The starting design is a 125-residue nanobody, modelled with all three CDR loops against a bacterial ATP phosphoribosyltransferase.

Target sequence: MKKNLSIALPTGRLLKKIVELLKEKGILEEDYEKLSKSRKLIFERNGFRLILAKPFDIPIYVSRRAADLGIAGNDVIWERKEDVYEIADLGIGKCELVLAAPADKGLSFEKELLWGKKLGTKYPKIAEDFLNYQGIQMDIVKLYGSVEIAPLVNLVDVILDLKETGRTLKENNLVIIKTIAQVSARLIVNPVCYKNRTNEILEIASLLEGSETN

Starting nanobody: EVQLLESGGGLVQPGGSLRLSCAASGRTSRLKVMGWFRQAPGKGREFVATIVLDYFKPYYGDSVKGRFTISRDNSKNTAYLQMNSLRAEDTAVYYCAANPVLSRNQDQESDYAYWGQGTQVTVSS

CDR3 lies along the target's strand at Tyr85 to Ile87, CDR2 rests against the helix running through Ile126 to Tyr133, and CDR1 reaches the target's Glu209. Numbering is sequential along each chain rather than by an antibody scheme. Every structure and change in binding here comes from computation, not experiment. Each step alters the parent sequence, meaning the best nanobody so far.

Problem: Leu102 in CDR3 touches the target's Glu86 and shares a backbone hydrogen bond with it, while Ser103 rests on Tyr85. Does L102P+S103G hold the target more tightly?

Solution: Seemingly not; its predicted grip loosens drastically, and no reliable pose emerges. Proline lacks a backbone NH and glycine adds flexibility, so either could unsettle the pairing with the strand.

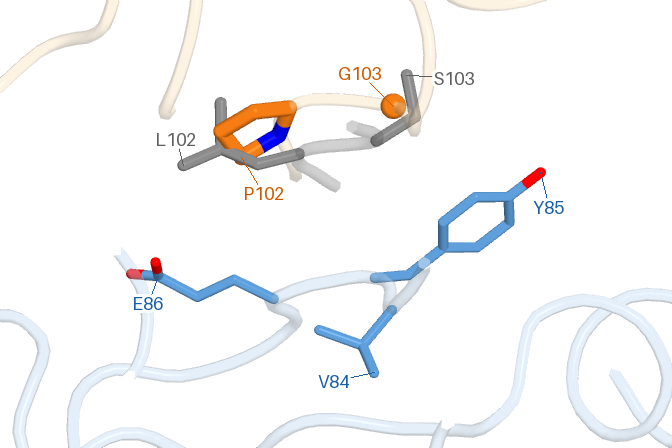
L102P+S103G overlaid on the parent's pose near Tyr85 and Glu86, with old side chains gray, new ones orange and target residues blue. Each close-up shows one of several predicted models, with close polar atoms joined by dashes; the text follows the consensus of the predictions, so the two can differ.

Problem: Lys32 in CDR1 touches the target's Ala88 and forms a salt bridge with Glu209; Val101 in CDR3 sits against Tyr85, Ile87 and Tyr194. Can I order K32Y+V101N without worrying about losing binding?

Solution: No, binding likely drops steeply, and the model cannot place this variant with confidence. Losing a positive charge and putting a polar amide in a greasy spot are both plausible causes.

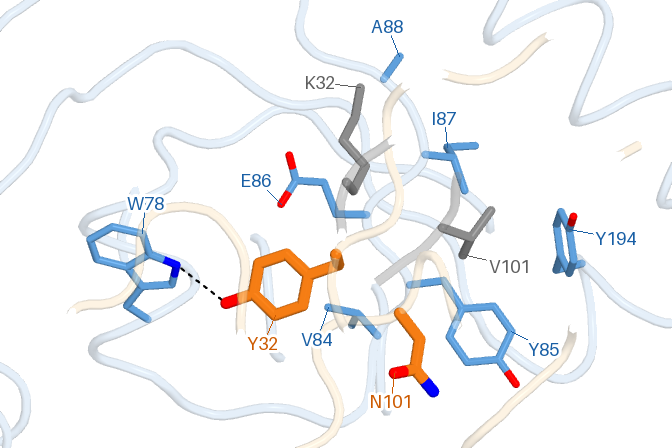
K32Y+V101N beside the target's Tyr85, Ile87, Ala88 and Tyr194.

Problem: Does K32R alone, replacing the lysine that meets the target's Ala88 and Glu209, damage binding?

Solution: It doesn't; predicted binding improves, and this becomes the parent sequence. Arg32 keeps both contacts and adds a salt bridge to Glu86, probably because its longer, broader tip can span the two acids.

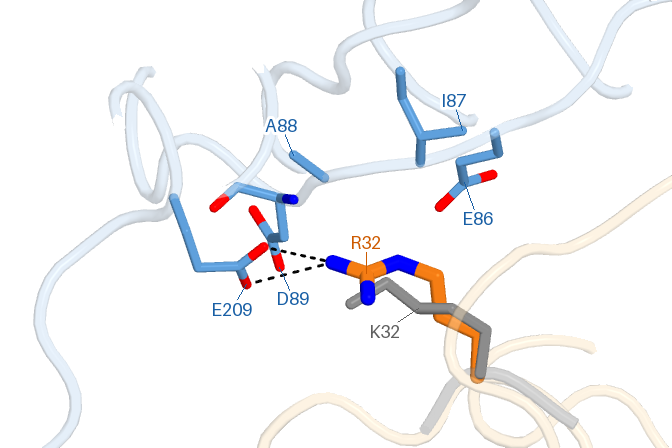
K32R with the target's Glu86, Ala88 and Glu209.

Problem: Arg30 in CDR1 leans on the target's Glu209. Arg104 in CDR3 touches Lys81 and Asp83 and hydrogen-bonds to the Lys81 backbone. Is R30G+R104L an improvement?

Solution: Yes, a predicted improvement, and both replacements carry forward. Gly30 makes no lasting contact, and Leu104 rests on Asp83. Elsewhere, the binder's Arg32 gains packing against Glu86, and its Tyr55 against Ile126 and Asp129. The loops may be settling more snugly, though neither replacement can be credited alone.

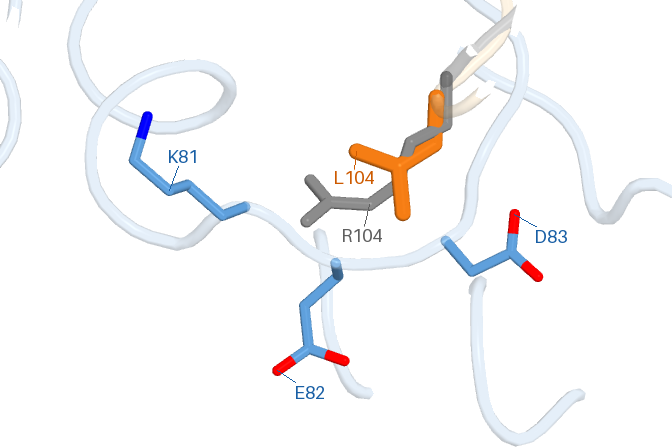
R104L near the target's Lys81, Glu82 and Asp83.

Problem: In CDR2, Tyr55 touches the target's Trp78, Ile126 and Asp129, hydrogen-bonding to the last, while Phe56 covers Ile126, Asp129, Phe130, Tyr133 and Ile180. In CDR3, Ser103 meets Tyr85 and Leu104 meets Asp83. After Y55Q+F56T+S103G+L104F, how well does the nanobody bind?

Solution: Probably far less well, with no trustworthy pose. Trading both CDR2 rings for polar groups could strip away much of the hydrophobic contact, but the CDR3 replacements may share the blame.

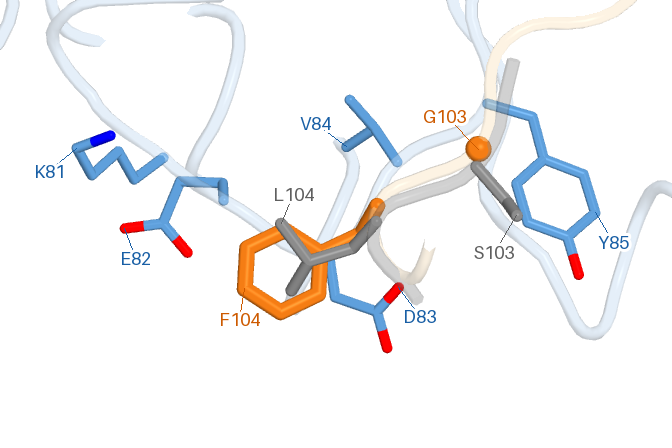
L104F and S103G alongside the target's Lys81, Asp83 and Tyr85.

Problem: Asp54 in CDR2 touches the target's Trp78 and forms a salt bridge with Arg186, while lying near the like-charged Glu86. Does D54S hold on more tightly?

Solution: Seemingly not; the modelled grip is much weaker. Ser54 only grazes the target. The binder's Tyr55 leaves Ile126 and Asp129 for Asn74 and Glu86, and its Lys57 meets Trp78. The salt bridge appears to keep CDR2 in position, outweighing any repulsion from Glu86.

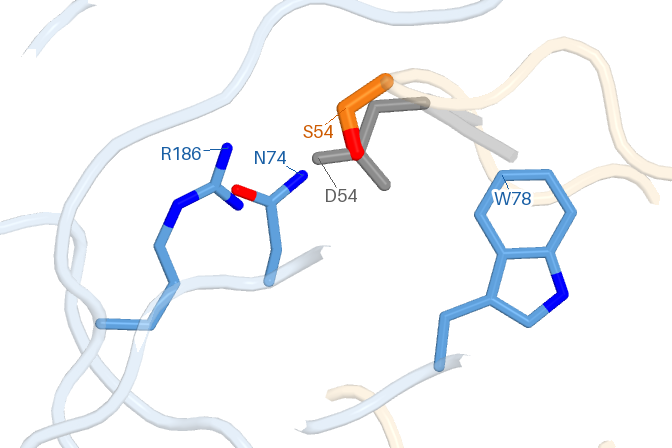
D54S among the target's Asn74, Trp78 and Arg186.

Problem: Ser103 rests on the target's Tyr85. Can I order S103W without risking binding?

Solution: No, binding likely falls sharply. Trp103 still touches Tyr85, but the binder's Leu104 comes away from Asp83, suggesting that the bulky ring displaces the loop.

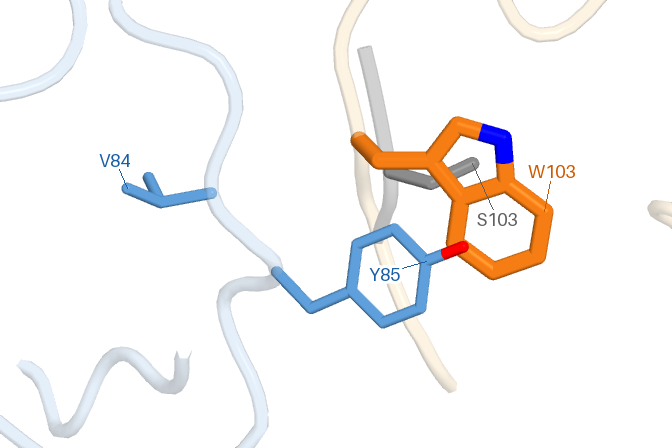
S103W next to the target's Val84 and Tyr85.

Problem: Pro100 in CDR3 only brushes the target's Glu86, and Ser103 sits on Tyr85. Does P100K+S103A harm binding?

Solution: It doesn't; computed binding improves, and both join the parent sequence. Lys100 skims Glu86 and Ile87, Ala103 stays on Tyr85, and the binder's Leu102 loses its packing on Glu86. These contacts do not explain the gain, although a methyl group could suit the ring and a positive charge the acidic surroundings.

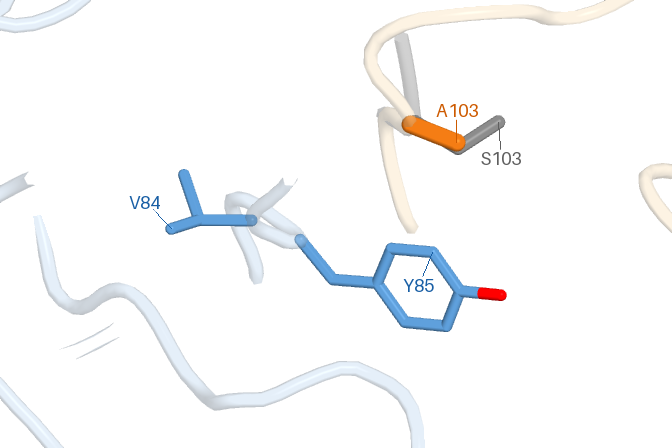
S103A next to the target's Val84 and Tyr85.

Problem: Leu102 makes its backbone hydrogen bond with the target's Glu86, and Ala103 touches Tyr85. Is L102K+A103Y an improvement?

Solution: No, a predicted regression. Lys102 keeps the backbone bond and Tyr103 keeps Tyr85, but the binder's Leu104 loses a contact with Lys81. This echoes the tryptophan result and hints at crowding at 103, though the lysine may contribute.

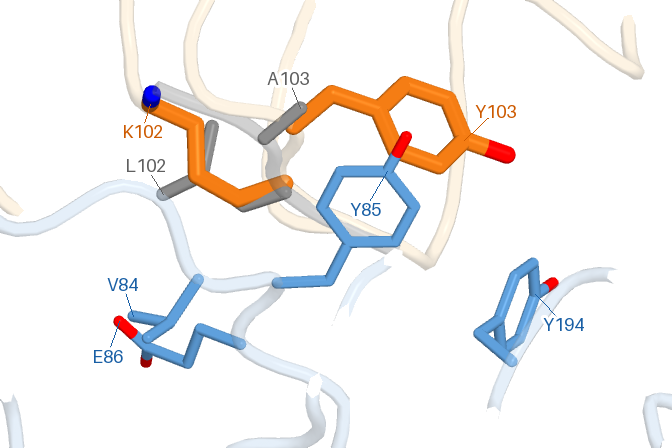
L102K+A103Y with the target's Tyr85, Glu86 and Tyr194.

Problem: Phe56 covers the target's Ile126, Asp129, Phe130, Tyr133 and Ile180, and Leu102 pairs with the Glu86 backbone. How well does the nanobody bind after F56Y+L102Y?

Solution: Probably much less well. Tyr56 hydrogen-bonds to the Ile180 backbone but gives up Ile126 and Asp129. Tyr102 keeps the backbone pairing and packs against Glu86. The binder's Ile51 gains Tyr133, while its Leu104 loses Asp83. Both loops seem to shift, and the cost cannot be assigned to either.

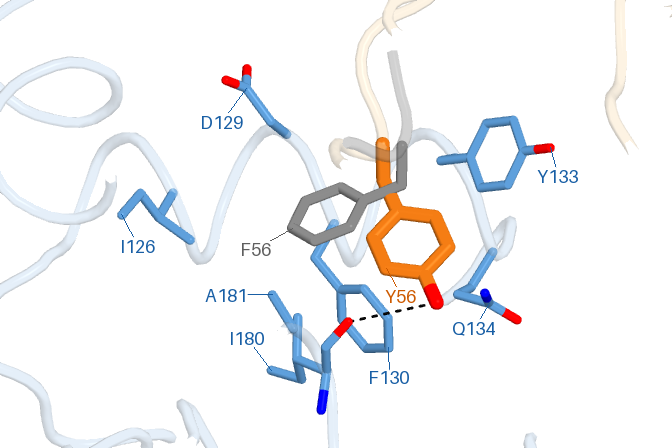
F56Y amid the target's Ile126, Asp129, Phe130, Tyr133 and Ile180.

Problem: Arg32 bridges the target's Glu86 and Glu209 and touches Ala88; Phe56 lies on the patch around Phe130. Does R32K+F56L grip more tightly?

Solution: Seemingly not; the predicted grip loosens greatly. Lys32 touches Ile87 and Ala88 but bridges only to Glu209. Leu56 finds no stable contact, and neighbouring Tyr55 lets go of the target's Asp129. Lysine has already fared worse than arginine here, and the vacated patch probably adds to the loss.

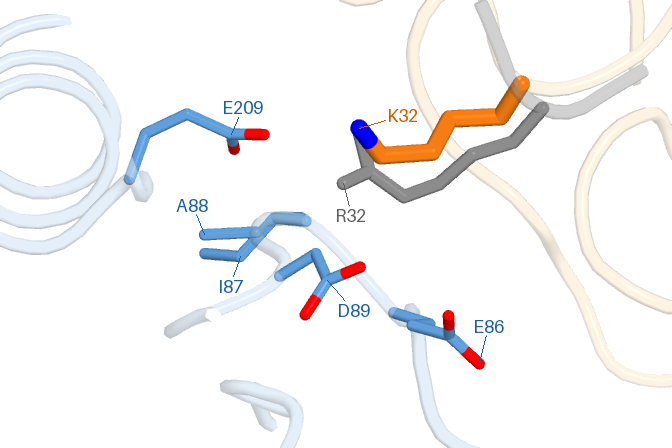
R32K with the target's Glu86, Ile87, Ala88 and Glu209.

Problem: Pro58 in CDR2 touches the target's Tyr133. Can I order P58A without losing binding?

Solution: Yes, predicted binding holds about steady, so the parent sequence stays as it is. Ala58 has no persistent contact, which suggests the proline's contribution is small.

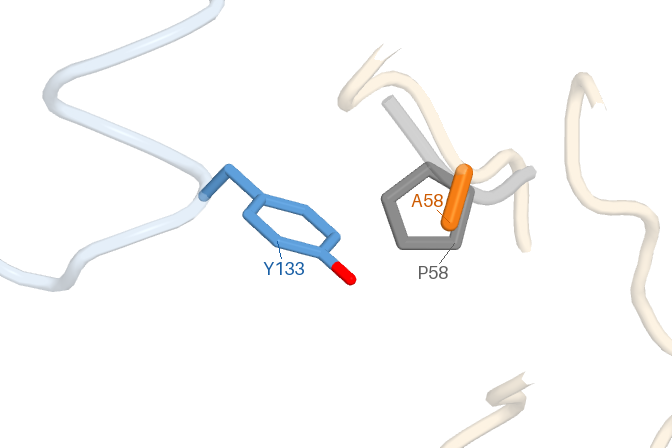
P58A beside the target's Tyr133.

Problem: Phe56 spans the patch around the target's Phe130, Pro58 touches Tyr133, Val101 meets Tyr85 and Ile87, and Asn105 in CDR3 has no regular partner. Does F56P+P58A+V101I+N105K damage binding?

Solution: It doesn't; modelled binding improves, and all four replacements carry forward. Pro56 keeps Phe130, Tyr133 and Ile180, while the binder's Ala58 and Ile51 both touch Tyr133. Ile101 also reaches Tyr194, and Lys105 makes no lasting contact. Proline may shape CDR2 favorably and isoleucine may fill its site better, but their effects are not separated.

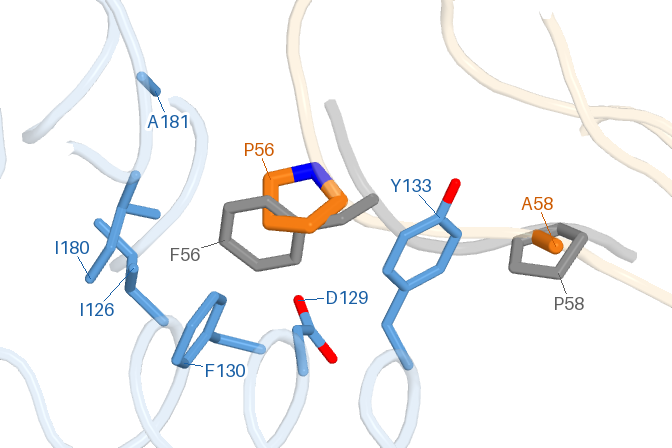
F56P and P58A against the target's Phe130, Tyr133 and Ile180.

Problem: Leu102 packs against the target's Glu86 and bonds to its backbone, while Leu104 touches Lys81 and Asp83. Is L102V+L104H an improvement?

Solution: No, a large predicted regression. Val102 retains only the backbone bond, and His104 only Asp83. The leucines may fit these side chains better, although either replacement could dominate the loss.

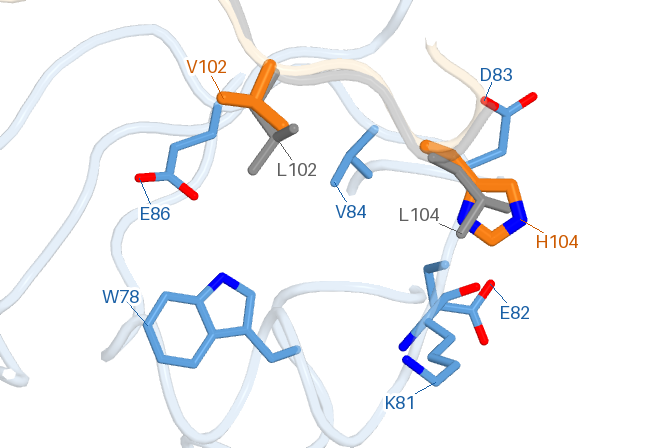
L104H and L102V near the target's Lys81, Asp83 and Glu86.

Problem: Arg32 bridges the target's Glu86 and Glu209 and touches Ala88, with the like-charged Arg186 nearby. After R32W, how well does the nanobody bind?

Solution: Probably far less well. Trp32 lies against Asp89 and Arg186 instead, and the binder's Lys57 ends up near the like-charged Lys81. Packing apparently cannot make up for the lost salt bridges.

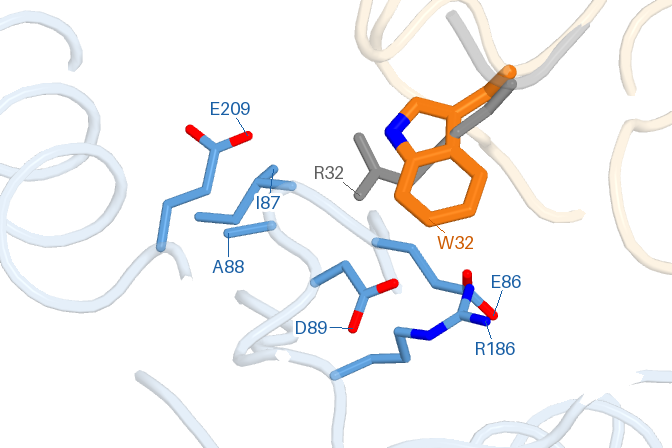
R32W among the target's Glu86, Asp89, Arg186 and Glu209.

Problem: Arg32 pairs with the target's Glu86 and Glu209, while Asp54 pairs with Arg186 and touches Trp78. Does R32Y+D54I hold on more tightly?

Solution: Seemingly not; its computed grip is far weaker. Tyr32 rests on Glu86 and Ile54 on Trp78, but neither can form a salt bridge. That fits the earlier losses when each charge was removed alone.

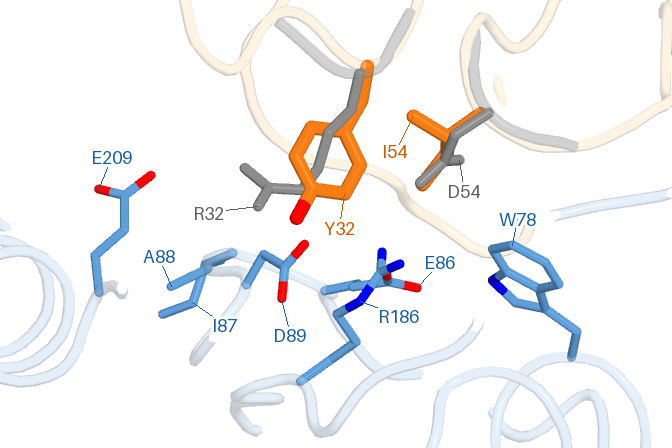
R32Y+D54I with the target's Trp78, Glu86, Arg186 and Glu209.

The best design overall carries R30G+K32R+F56P+P58A+P100K+V101I+S103A+R104L+N105K. It is predicted to bind far better than the start, with a confidently modelled interface.

Final nanobody: EVQLLESGGGLVQPGGSLRLSCAASGRTSGLRVMGWFRQAPGKGREFVATIVLDYPKAYYGDSVKGRFTISRDNSKNTAYLQMNSLRAEDTAVYYCAANKILALKQDQESDYAYWGQGTQVTVSS

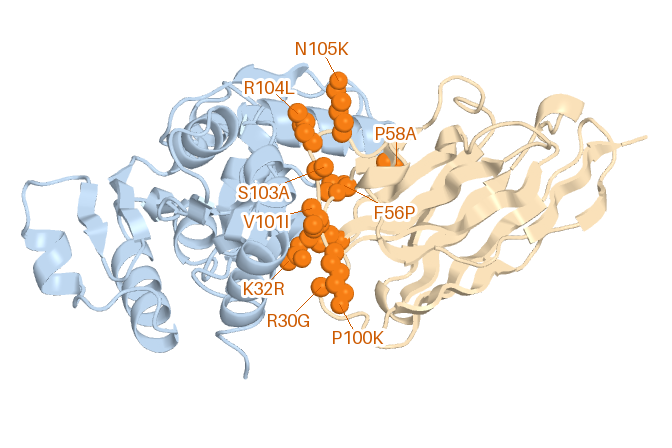
The final complex, with the target pale blue, the binder pale orange and side chains that differ from the start as orange spheres.

The predictions favor a binder that matches this target's charges: arginine at 32 for Glu86 and Glu209, and aspartate at 54 for Arg186. In CDR2, the best design sets Tyr55 against the target's Trp78, Ile126 and Asp129, adds a salt bridge from Lys57 to Asp129, and covers Phe130, Tyr133 and Ile180 with proline at 56. Phenylalanine also serves there, whereas the variants containing leucine, threonine or tyrosine fare poorly. Position 58 accepts proline or alanine.

In CDR3, the predictions favor a branched hydrophobic side chain at 101 for the target's Tyr85, Ile87 and Tyr194, leucine at 102 with its backbone bond to Glu86, alanine or serine at 103 on Tyr85, and leucine at 104 beside Lys81 and Asp83, though much of this rests on combined replacements. They argue against neutral residues at 32 or 54, large rings at 103 and, less certainly, proline at 102 or glycine at 103.